# Mutating a minibinder against a Mesorhizobium globin

The target is a globin from Mesorhizobium.

Target sequence: MTPDQIRLVQDSFREVVPIRAAAAALFYERLFAIDENLRALFPVRDMTKQGAKLMASLGFVVHGLDRAETILPTVRELAKRHVTYGVEEHHYPIVGQALIETLAAGLGPAFTPPVREAWEAAYGLLASVMIAAAREDQLAA

Starting binder: QKPKFKLEGEHKAYFGRNKETGNLAIVYYSKSDGKWYHLIFDAETFEMSIEEADIEDEDALDYAEDNLVPYSEDDEDDEVANALYYIFFKP

The predicted pose of the binder on its target:
Amino acid sequence: MTPDQIRLVQDSFREVVPIRAAAAALFYERLFAIDENLRALFPVRDMTKQGAKLMASLGFVVHGLDRAETILPTVRELAKRHVTYGVEEHHYPIVGQALIETLAAGLGPAFTPPVREAWEAAYGLLASVMIAAAREDQLAA
Amino acid sequence: QKPKFKLEGEHKAYFGRNKETGNLAIVYYSKSDGKWYHLIFDAETFEMSIEEADIEDEDALDYAEDNLVPYSEDDEDDEVANALYYIFFKP
Repeated sequence: MTPDQIRLVQDSFREVVPIRAAAAALFYERLFAIDENLRALFPVRDMTKQGAKLMASLGFVVHGLDRAETILPTVRELAKRHVTYGVEEHHYPIVGQALIETLAAGLGPAFTPPVREAWEAAYGLLASVMIAAAREDQLAA
Repeated sequence: QKPKFKLEGEHKAYFGRNKETGNLAIVYYSKSDGKWYHLIFDAETFEMSIEEADIEDEDALDYAEDNLVPYSEDDEDDEVANALYYIFFKP
């Protein structure tokens, strides 16, 4: 990612924060619309707490983009925990699509092509790290 | 009896509120570069800063006690605080 792309992601995320509860709810709605079978990965009934975890995790990753070495150990451990929840590699593109659709709806006209490209790059980087960490954990088993 | 600085592996991170600002804060060790960091998280804006604490392992508890008020799960911002706790501490 370029410094300008990092700035675009961080700036646009700041616009999502005031509506974060609605954004999280929309994310799960979009996620399950794309693949209803993913509902089984969220057995907890209180999706408000799940949405808060999503938004805090996203904030951690977004604000860590300019210091990726500092956050990578935490991201790798998070990926390994997701394997125990049943998350598989093919789920990451579906999550990415739901995220992009949510940002498009939440940001509206502010979700310009450069902003969308920056978020796609950020998620691509995140997903690649999480997939690699998950593969390492499974090979060690 | 130690306060809510308790951690999985107890010497890897300390969670609380910054004494100066009241924002959620984590003092944690990064195994990847061998350094301690002071993370501050604004639960209203979701803005975050991470700075090197410039300390050694043996100083970490004292640093945390000097800079943080220990976190309780009954804190007023419990959804965000619990989410950050989950990310770092795996309850």

Every structure and binding effect described here is a computational prediction, not a measurement.

## The binder's loops, strands and third helix

Round 1 makes Ser32→Lys in a binder loop. The variant's affinity is estimated to be close to that of the template, the best design so far, which here is the starting binder. Neither has a reliable position on the target, so the added positive charge has no identifiable partner.

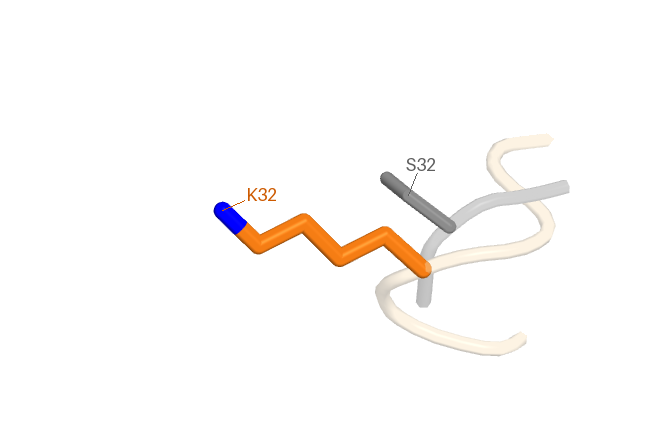
Ser32→Lys, with the old binder overlaid on the new pose and no target residue near enough to draw; close-ups show old side chains in gray, new ones in orange and target residues in blue. Only one of the repeated predictions is pictured each time, with dashes for its possible hydrogen bonds; the text goes by what most predictions agree on, which may be fewer bonds.

Round 2 combines Phe46→Glu in the fifth strand with Phe88→Tyr in the third helix. The pair lowers predicted affinity. Both mutations make a nonpolar side chain more polar, but with the pose still uncertain, no contact explains the loss.

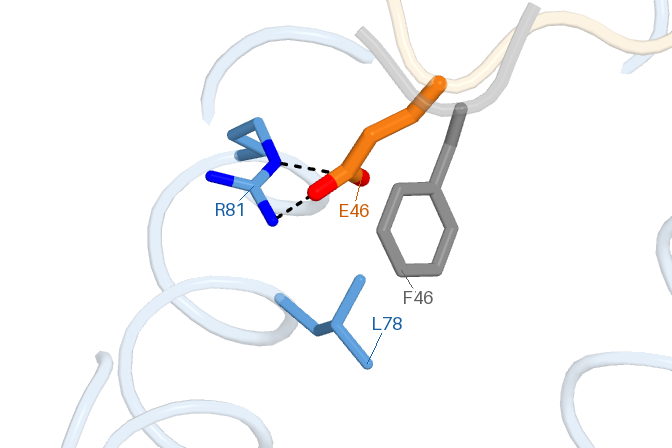
Phe46→Glu, with the old binder overlaid on the new pose, near target Leu78 and Arg81.

Round 3 places Ala83→Leu and Ile87→Lys in the third helix. Our model suggests that they hinder recognition of the target. One adds bulk and the other charge, and without a settled pose their effects cannot be traced.

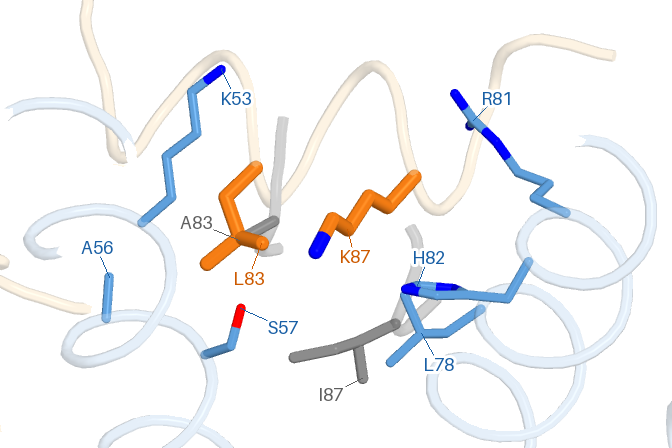
Ala83→Leu and Ile87→Lys, with the old binder overlaid on the new pose, near target Lys53, Ala56, Ser57 and Arg81.

Round 4 pairs Tyr37→Phe in the fourth strand with Phe46→Lys. Affinity is estimated to be lower than the template's. Placement remains uncertain. Either charge at position 46 has now accompanied a loss, though always alongside another mutation.

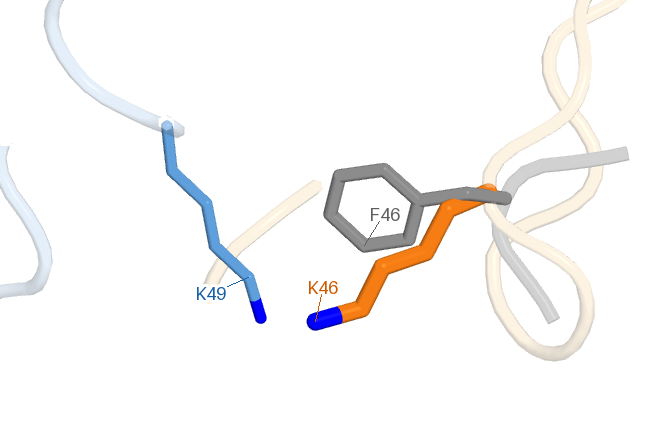
Phe46→Lys, with the old binder overlaid on the new pose, near target Lys49.

Round 5 makes Glu44→Gln, which leaves predicted affinity about the same. This loop residue, previously without a dependable placement, now brushes target Val17 and Arg20. So light a contact probably contributes little.

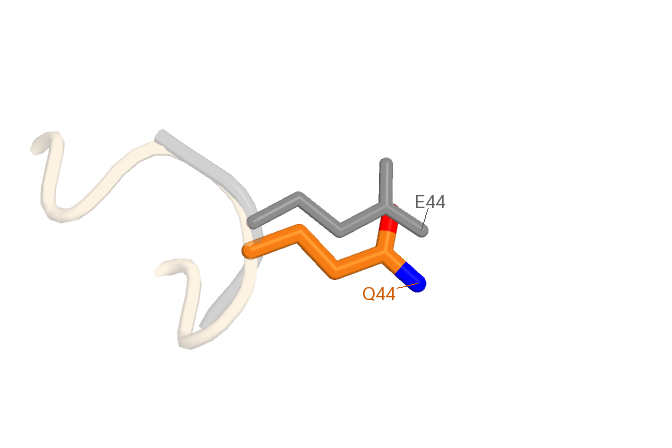
Glu44→Gln, with no target residue near enough to draw.

Round 6 combines Ser32→Ala and Phe88→Met. Our model suggests little effect on recognition. Removing a loop hydroxyl and exchanging a ring for a flexible nonpolar chain leaves the binding geometry unresolved.

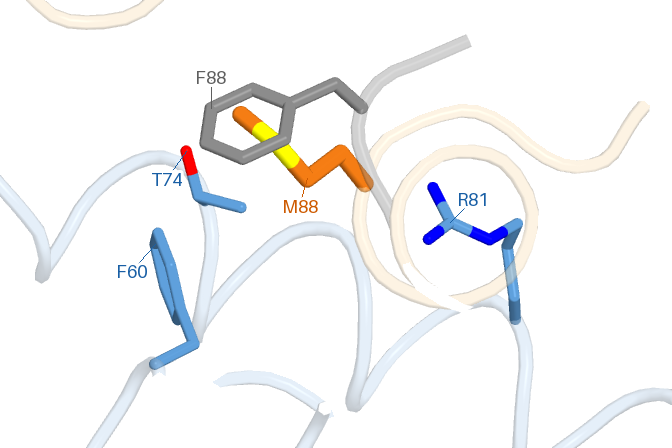
Phe88→Met beside target Phe60, Thr74 and Arg81.

Round 7 makes Ser30→Thr in the third strand and Ala83→Ser. Estimated affinity stays close to the template's. Where no contacts could be assigned before, Thr30 rests on target Pro73, while Ser83 lies against target Lys53 and hydrogen-bonds to the backbone of that lysine and of Ala52. Plausible contacts alone do not guarantee a gain.

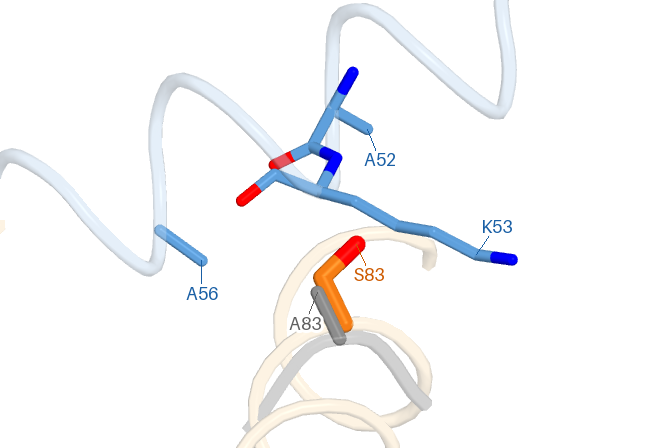
Ala83→Ser beside target Ala52, Lys53 and Ala56.

Round 8 makes Glu79→Arg in the third helix, and this lowers predicted affinity. The charge reversal could be unwelcome on a target surface rich in lysine and arginine, but neither pose is firm enough to show this.

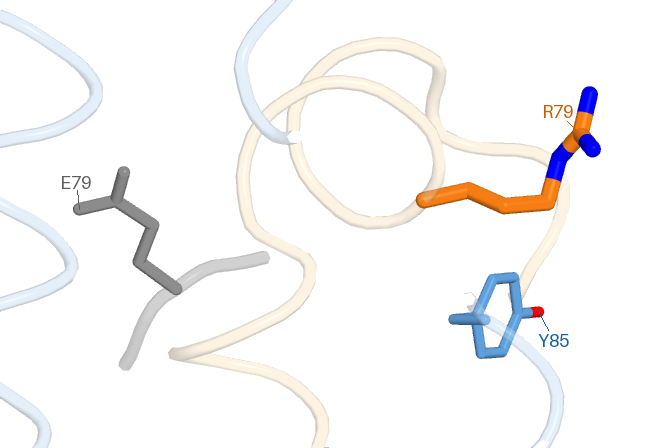
Glu79→Arg, with the old binder overlaid on the new pose, near target Tyr85.

Round 9 makes two strand mutations, Tyr28→Phe and Glu47→Ile. Our model suggests that recognition is essentially unaffected. Both remove polar groups, and neither residue can be placed reliably against the target.

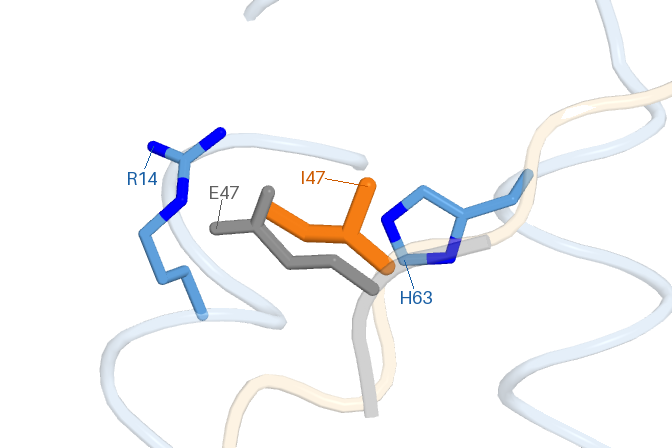
Glu47→Ile beside target Arg14 and His63.

Round 10 makes Tyr37→His. Affinity is estimated to be similar to the template's. The smaller, more polar ring brings no definite pose, and the starting binder remains the template.

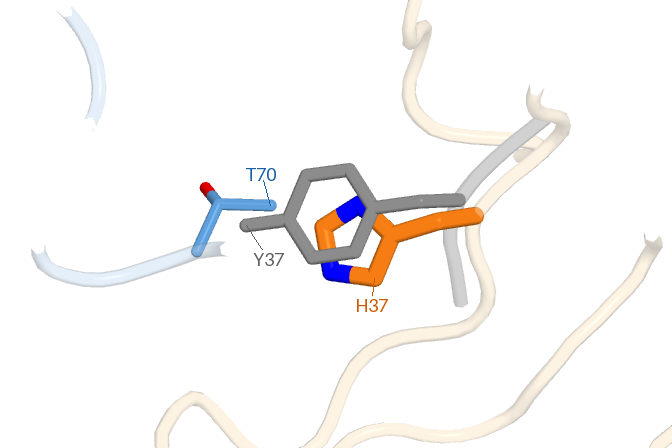
Tyr37→His beside target Thr70.

## The target surface from Phe13 to Phe60

Round 11 combines Phe46→Leu with Asn82→Gln in the third helix. The pair raises predicted affinity greatly and becomes the template. The binder now has a defined position, with Leu46 nestled against target Phe13, Val17, Arg20 and Met55, while Gln82 makes no persistent contact. A branched aliphatic side chain suits this largely nonpolar patch, which includes the hydrocarbon stem of the arginine. Leu46 is therefore the likelier contributor, although it is never tested alone.

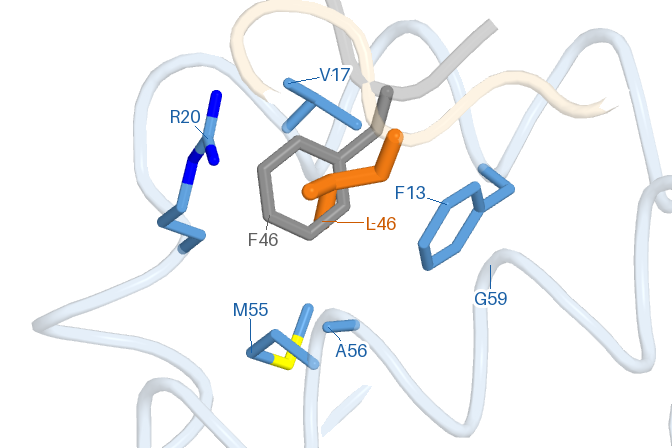
Phe46→Leu among target Phe13, Val17, Arg20 and Met55.

Round 12 makes Leu39→Ala in the fourth strand. Our model suggests that it severely hinders recognition. Leu39 lies against target Phe60, whereas alanine keeps no stable contact. Binder Ser32 also loses target Pro73, and binder Ile50 loses target Thr70. Shortening the side chain appears to uncover the phenylalanine and shift the binder's seating elsewhere, so Leu39 stays.

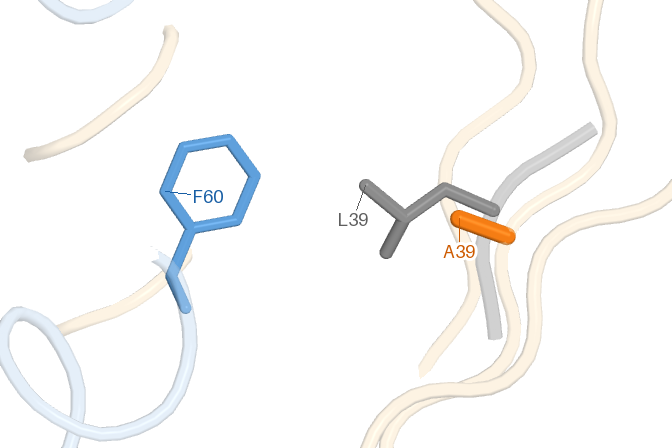
Leu39→Ala beside target Phe60.

Round 13 pairs Leu46→Met with Ala83→Ile. Affinity is estimated to be far below the template's. Leu46 had occupied the patch around target Val17, and Ala83 had rested on target Lys53; the variant has no trustworthy pose. Flexible methionine may fit less snugly, or branched isoleucine may crowd the helix contact. Leucine at position 83 also accompanied a loss in round 3, whereas small serine was tolerated in round 7.

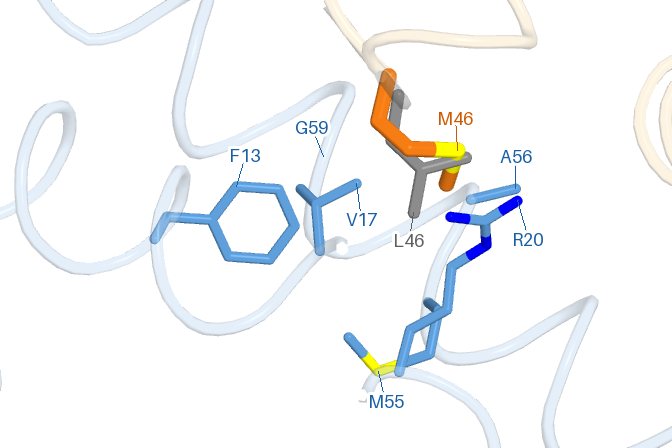
Leu46→Met among target Phe13, Val17, Arg20 and Met55.

Round 14 makes Glu79→Pro, which raises predicted affinity and is carried forward. The glutamate lay against target Lys49, while the proline rests on target Ala52. Its compact nonpolar ring suits an alanine methyl group, and its rigidity may steady this part of the third helix. Since arginine fared worse in round 8, albeit on an earlier template, the gain probably involves more than removing a negative charge.

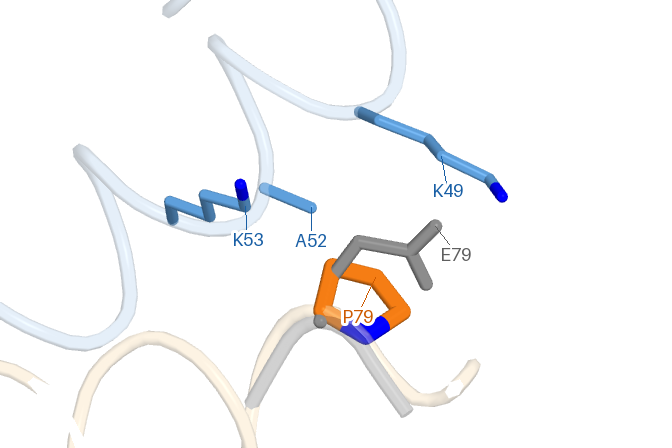
Glu79→Pro beside target Lys49, Ala52 and Lys53.

Round 15 makes Ala43→Phe in the loop before the fifth strand. Our model suggests that it strongly hinders recognition, and it is dropped. Ala43 hydrogen-bonds to target Arg20 through its own backbone, but with phenylalanine the pose becomes uncertain. Phenylalanine has the same backbone groups, so its bulk may be disturbing the loop that presents them.

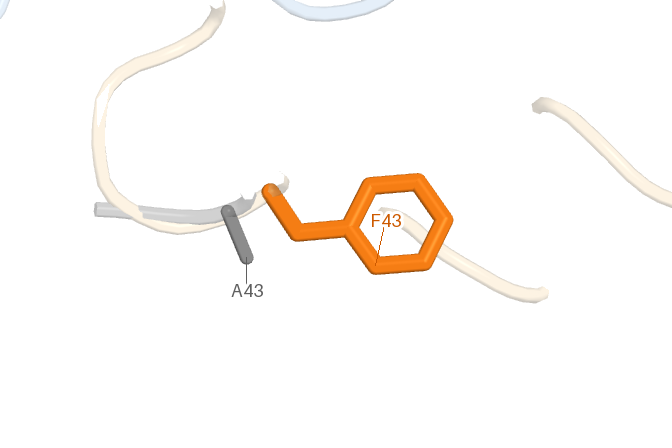
Ala43→Phe, with no target residue near enough to draw.

## The fifth strand and target His63

Round 16 combines Leu46→Tyr and Met48→His. Estimated affinity is lower than the template's. Tyr46 keeps leucine's contacts with target Arg20, Met55 and Ala56, exchanges Phe13 for Val17, and hydrogen-bonds to Arg20. His48 lies on target Phe60 and His63, as methionine did, and adds a hydrogen bond to target Arg67.

Elsewhere, binder Tyr37 loses target Thr70, binder Phe41 loses target Phe60, and the backbone of binder Ala43 releases target Arg20. The new hydrogen bonds seem not to repay this disruption, and neither mutation is kept.

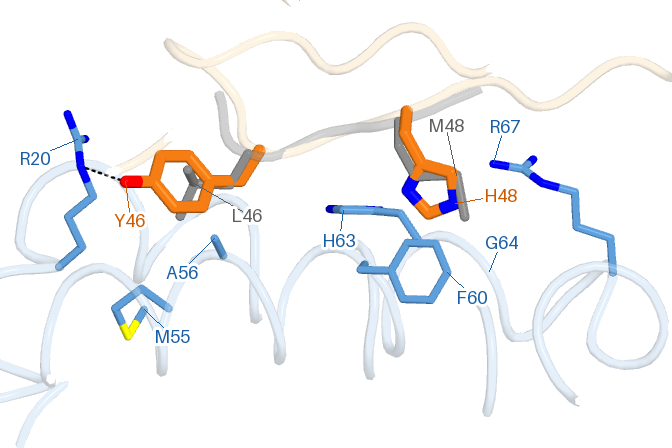
Leu46→Tyr and Met48→His, with target Arg20, Met55, Phe60, His63 and Arg67.

Round 17 makes Glu47→Asp and Ser49→Asn. The pair leaves predicted affinity roughly unchanged, so the template stands. The shorter Asp47 preserves the salt bridge to target Arg14 and hydrogen-bonds to target His63, which glutamate had simply leaned on. Ser49 only grazed target Arg67, and Asn49 has no lasting contact. Either acid appears able to serve Arg14.

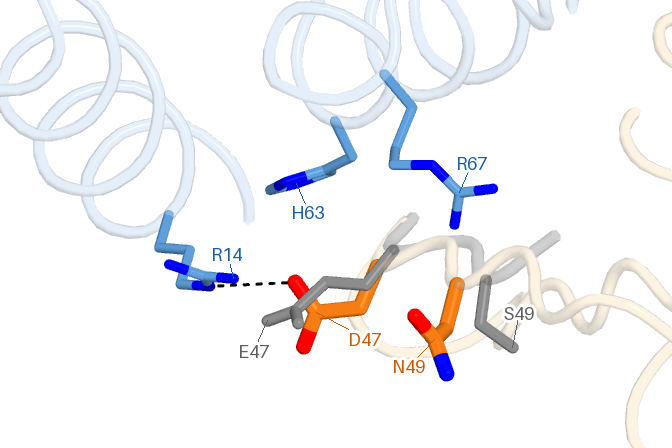
Glu47→Asp and Ser49→Asn, with target Arg14, His63 and Arg67.

## The target helix around Pro73 and the patch around Val17

Round 18 combines Ser30→Asn and Ser32→Asp. Our model suggests that they enhance recognition, and both enter the template. Ser30 scarcely reached target Pro73; Asn30 sits against it and hydrogen-bonds to the backbone of target Glu69 and Thr70. Asp32 retains serine's contact with Pro73 and adds a salt bridge to target Arg76.

Binder Tyr28 gains a hydrogen bond to the Thr70 backbone and binder Lys31 settles on Pro73, although binder Ile50 leaves Thr70. An amide that reaches exposed backbone and an acid facing arginine both suit this helix, but their contributions cannot be separated.

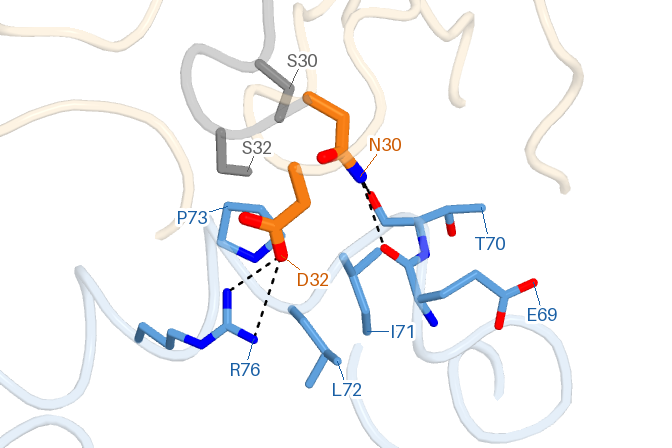
Ser30→Asn and Ser32→Asp, with target Glu69, Thr70, Pro73 and Arg76.

Round 19 restores two starting residues with Asp32→Ser and Leu46→Phe. Affinity is estimated to be lower than the template's. Ser32 gives up the salt bridge to target Arg76 and only skims Pro73. Phe46 touches the same target residues as leucine and adds a backbone hydrogen bond to target His63.

Binder Tyr28 and Pro79 gain packing against target Thr70 and Lys53, respectively. However, binder Asn30 loses its bond to Thr70, Phe41 and Ala43 lose their contacts as in round 16, and binder Glu10 approaches the like-charged target Glu77. The missing salt bridge may matter, and the recurring losses suggest that a ring at position 46 unseats its neighbors.

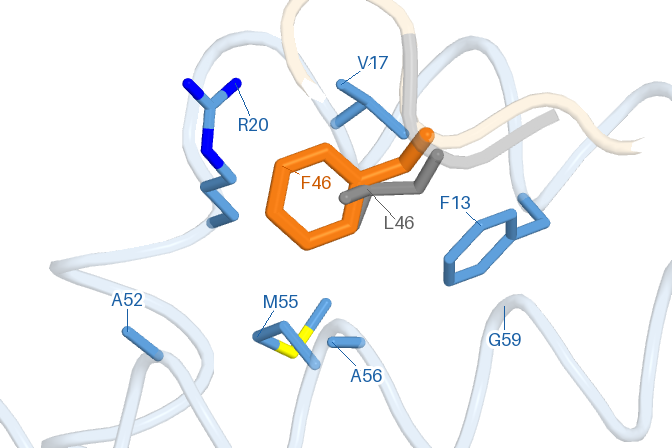
Leu46→Phe among target Phe13, Val17, Arg20, Met55 and Ala56.

## The complete interface

The best design is the round 18 template, carrying Ser30→Asn, Ser32→Asp, Phe46→Leu, Glu79→Pro and Asn82→Gln. It is predicted to bind far better than the starting binder, with a confidently modelled interface.

Final binder: QKPKFKLEGEHKAYFGRNKETGNLAIVYYNKDDGKWYHLIFDAETLEMSIEEADIEDEDALDYAEDNLVPYSEDDEDDPVAQALYYIFFKP

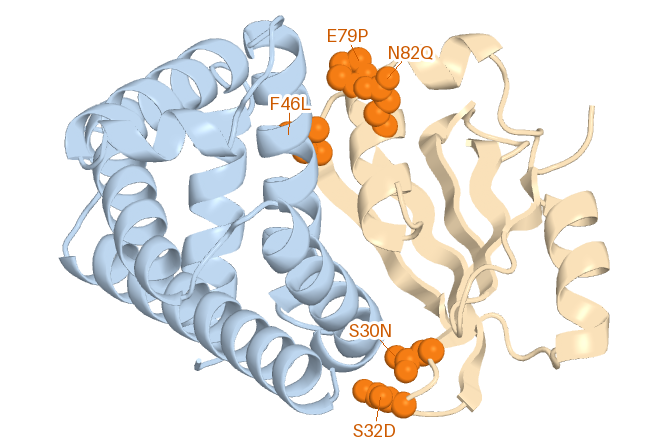
The final complex, with the target in pale blue, the binder in pale orange and side chains that differ from the start as orange spheres.

The predictions favor a nonpolar center. Binder Leu46 covers target Phe13, Val17, Arg20, Met55 and Ala56, while binder Leu39, Phe41, Met48, Ile87 and Phe88 surround target Phe60. Of these, only Leu39 is tested alone, and it appears to need its length.

Along the third helix, they favor compact side chains, with Pro79 on target Ala52 and Ala83 on target Lys53, which binder Gln82 also hydrogen-bonds in the final model. At the edges, they favor matched polar groups: Asn30 for the backbone of target Glu69 and Thr70, Asp32 for target Arg76, and either acid at position 47 for target Arg14.

The predictions argue against trimming Leu39, placing a bulky ring at position 43 or putting arginine at position 79. On the weaker evidence of paired mutations, they also disfavor charged, aromatic or methionine side chains at position 46, and larger nonpolar ones at position 83.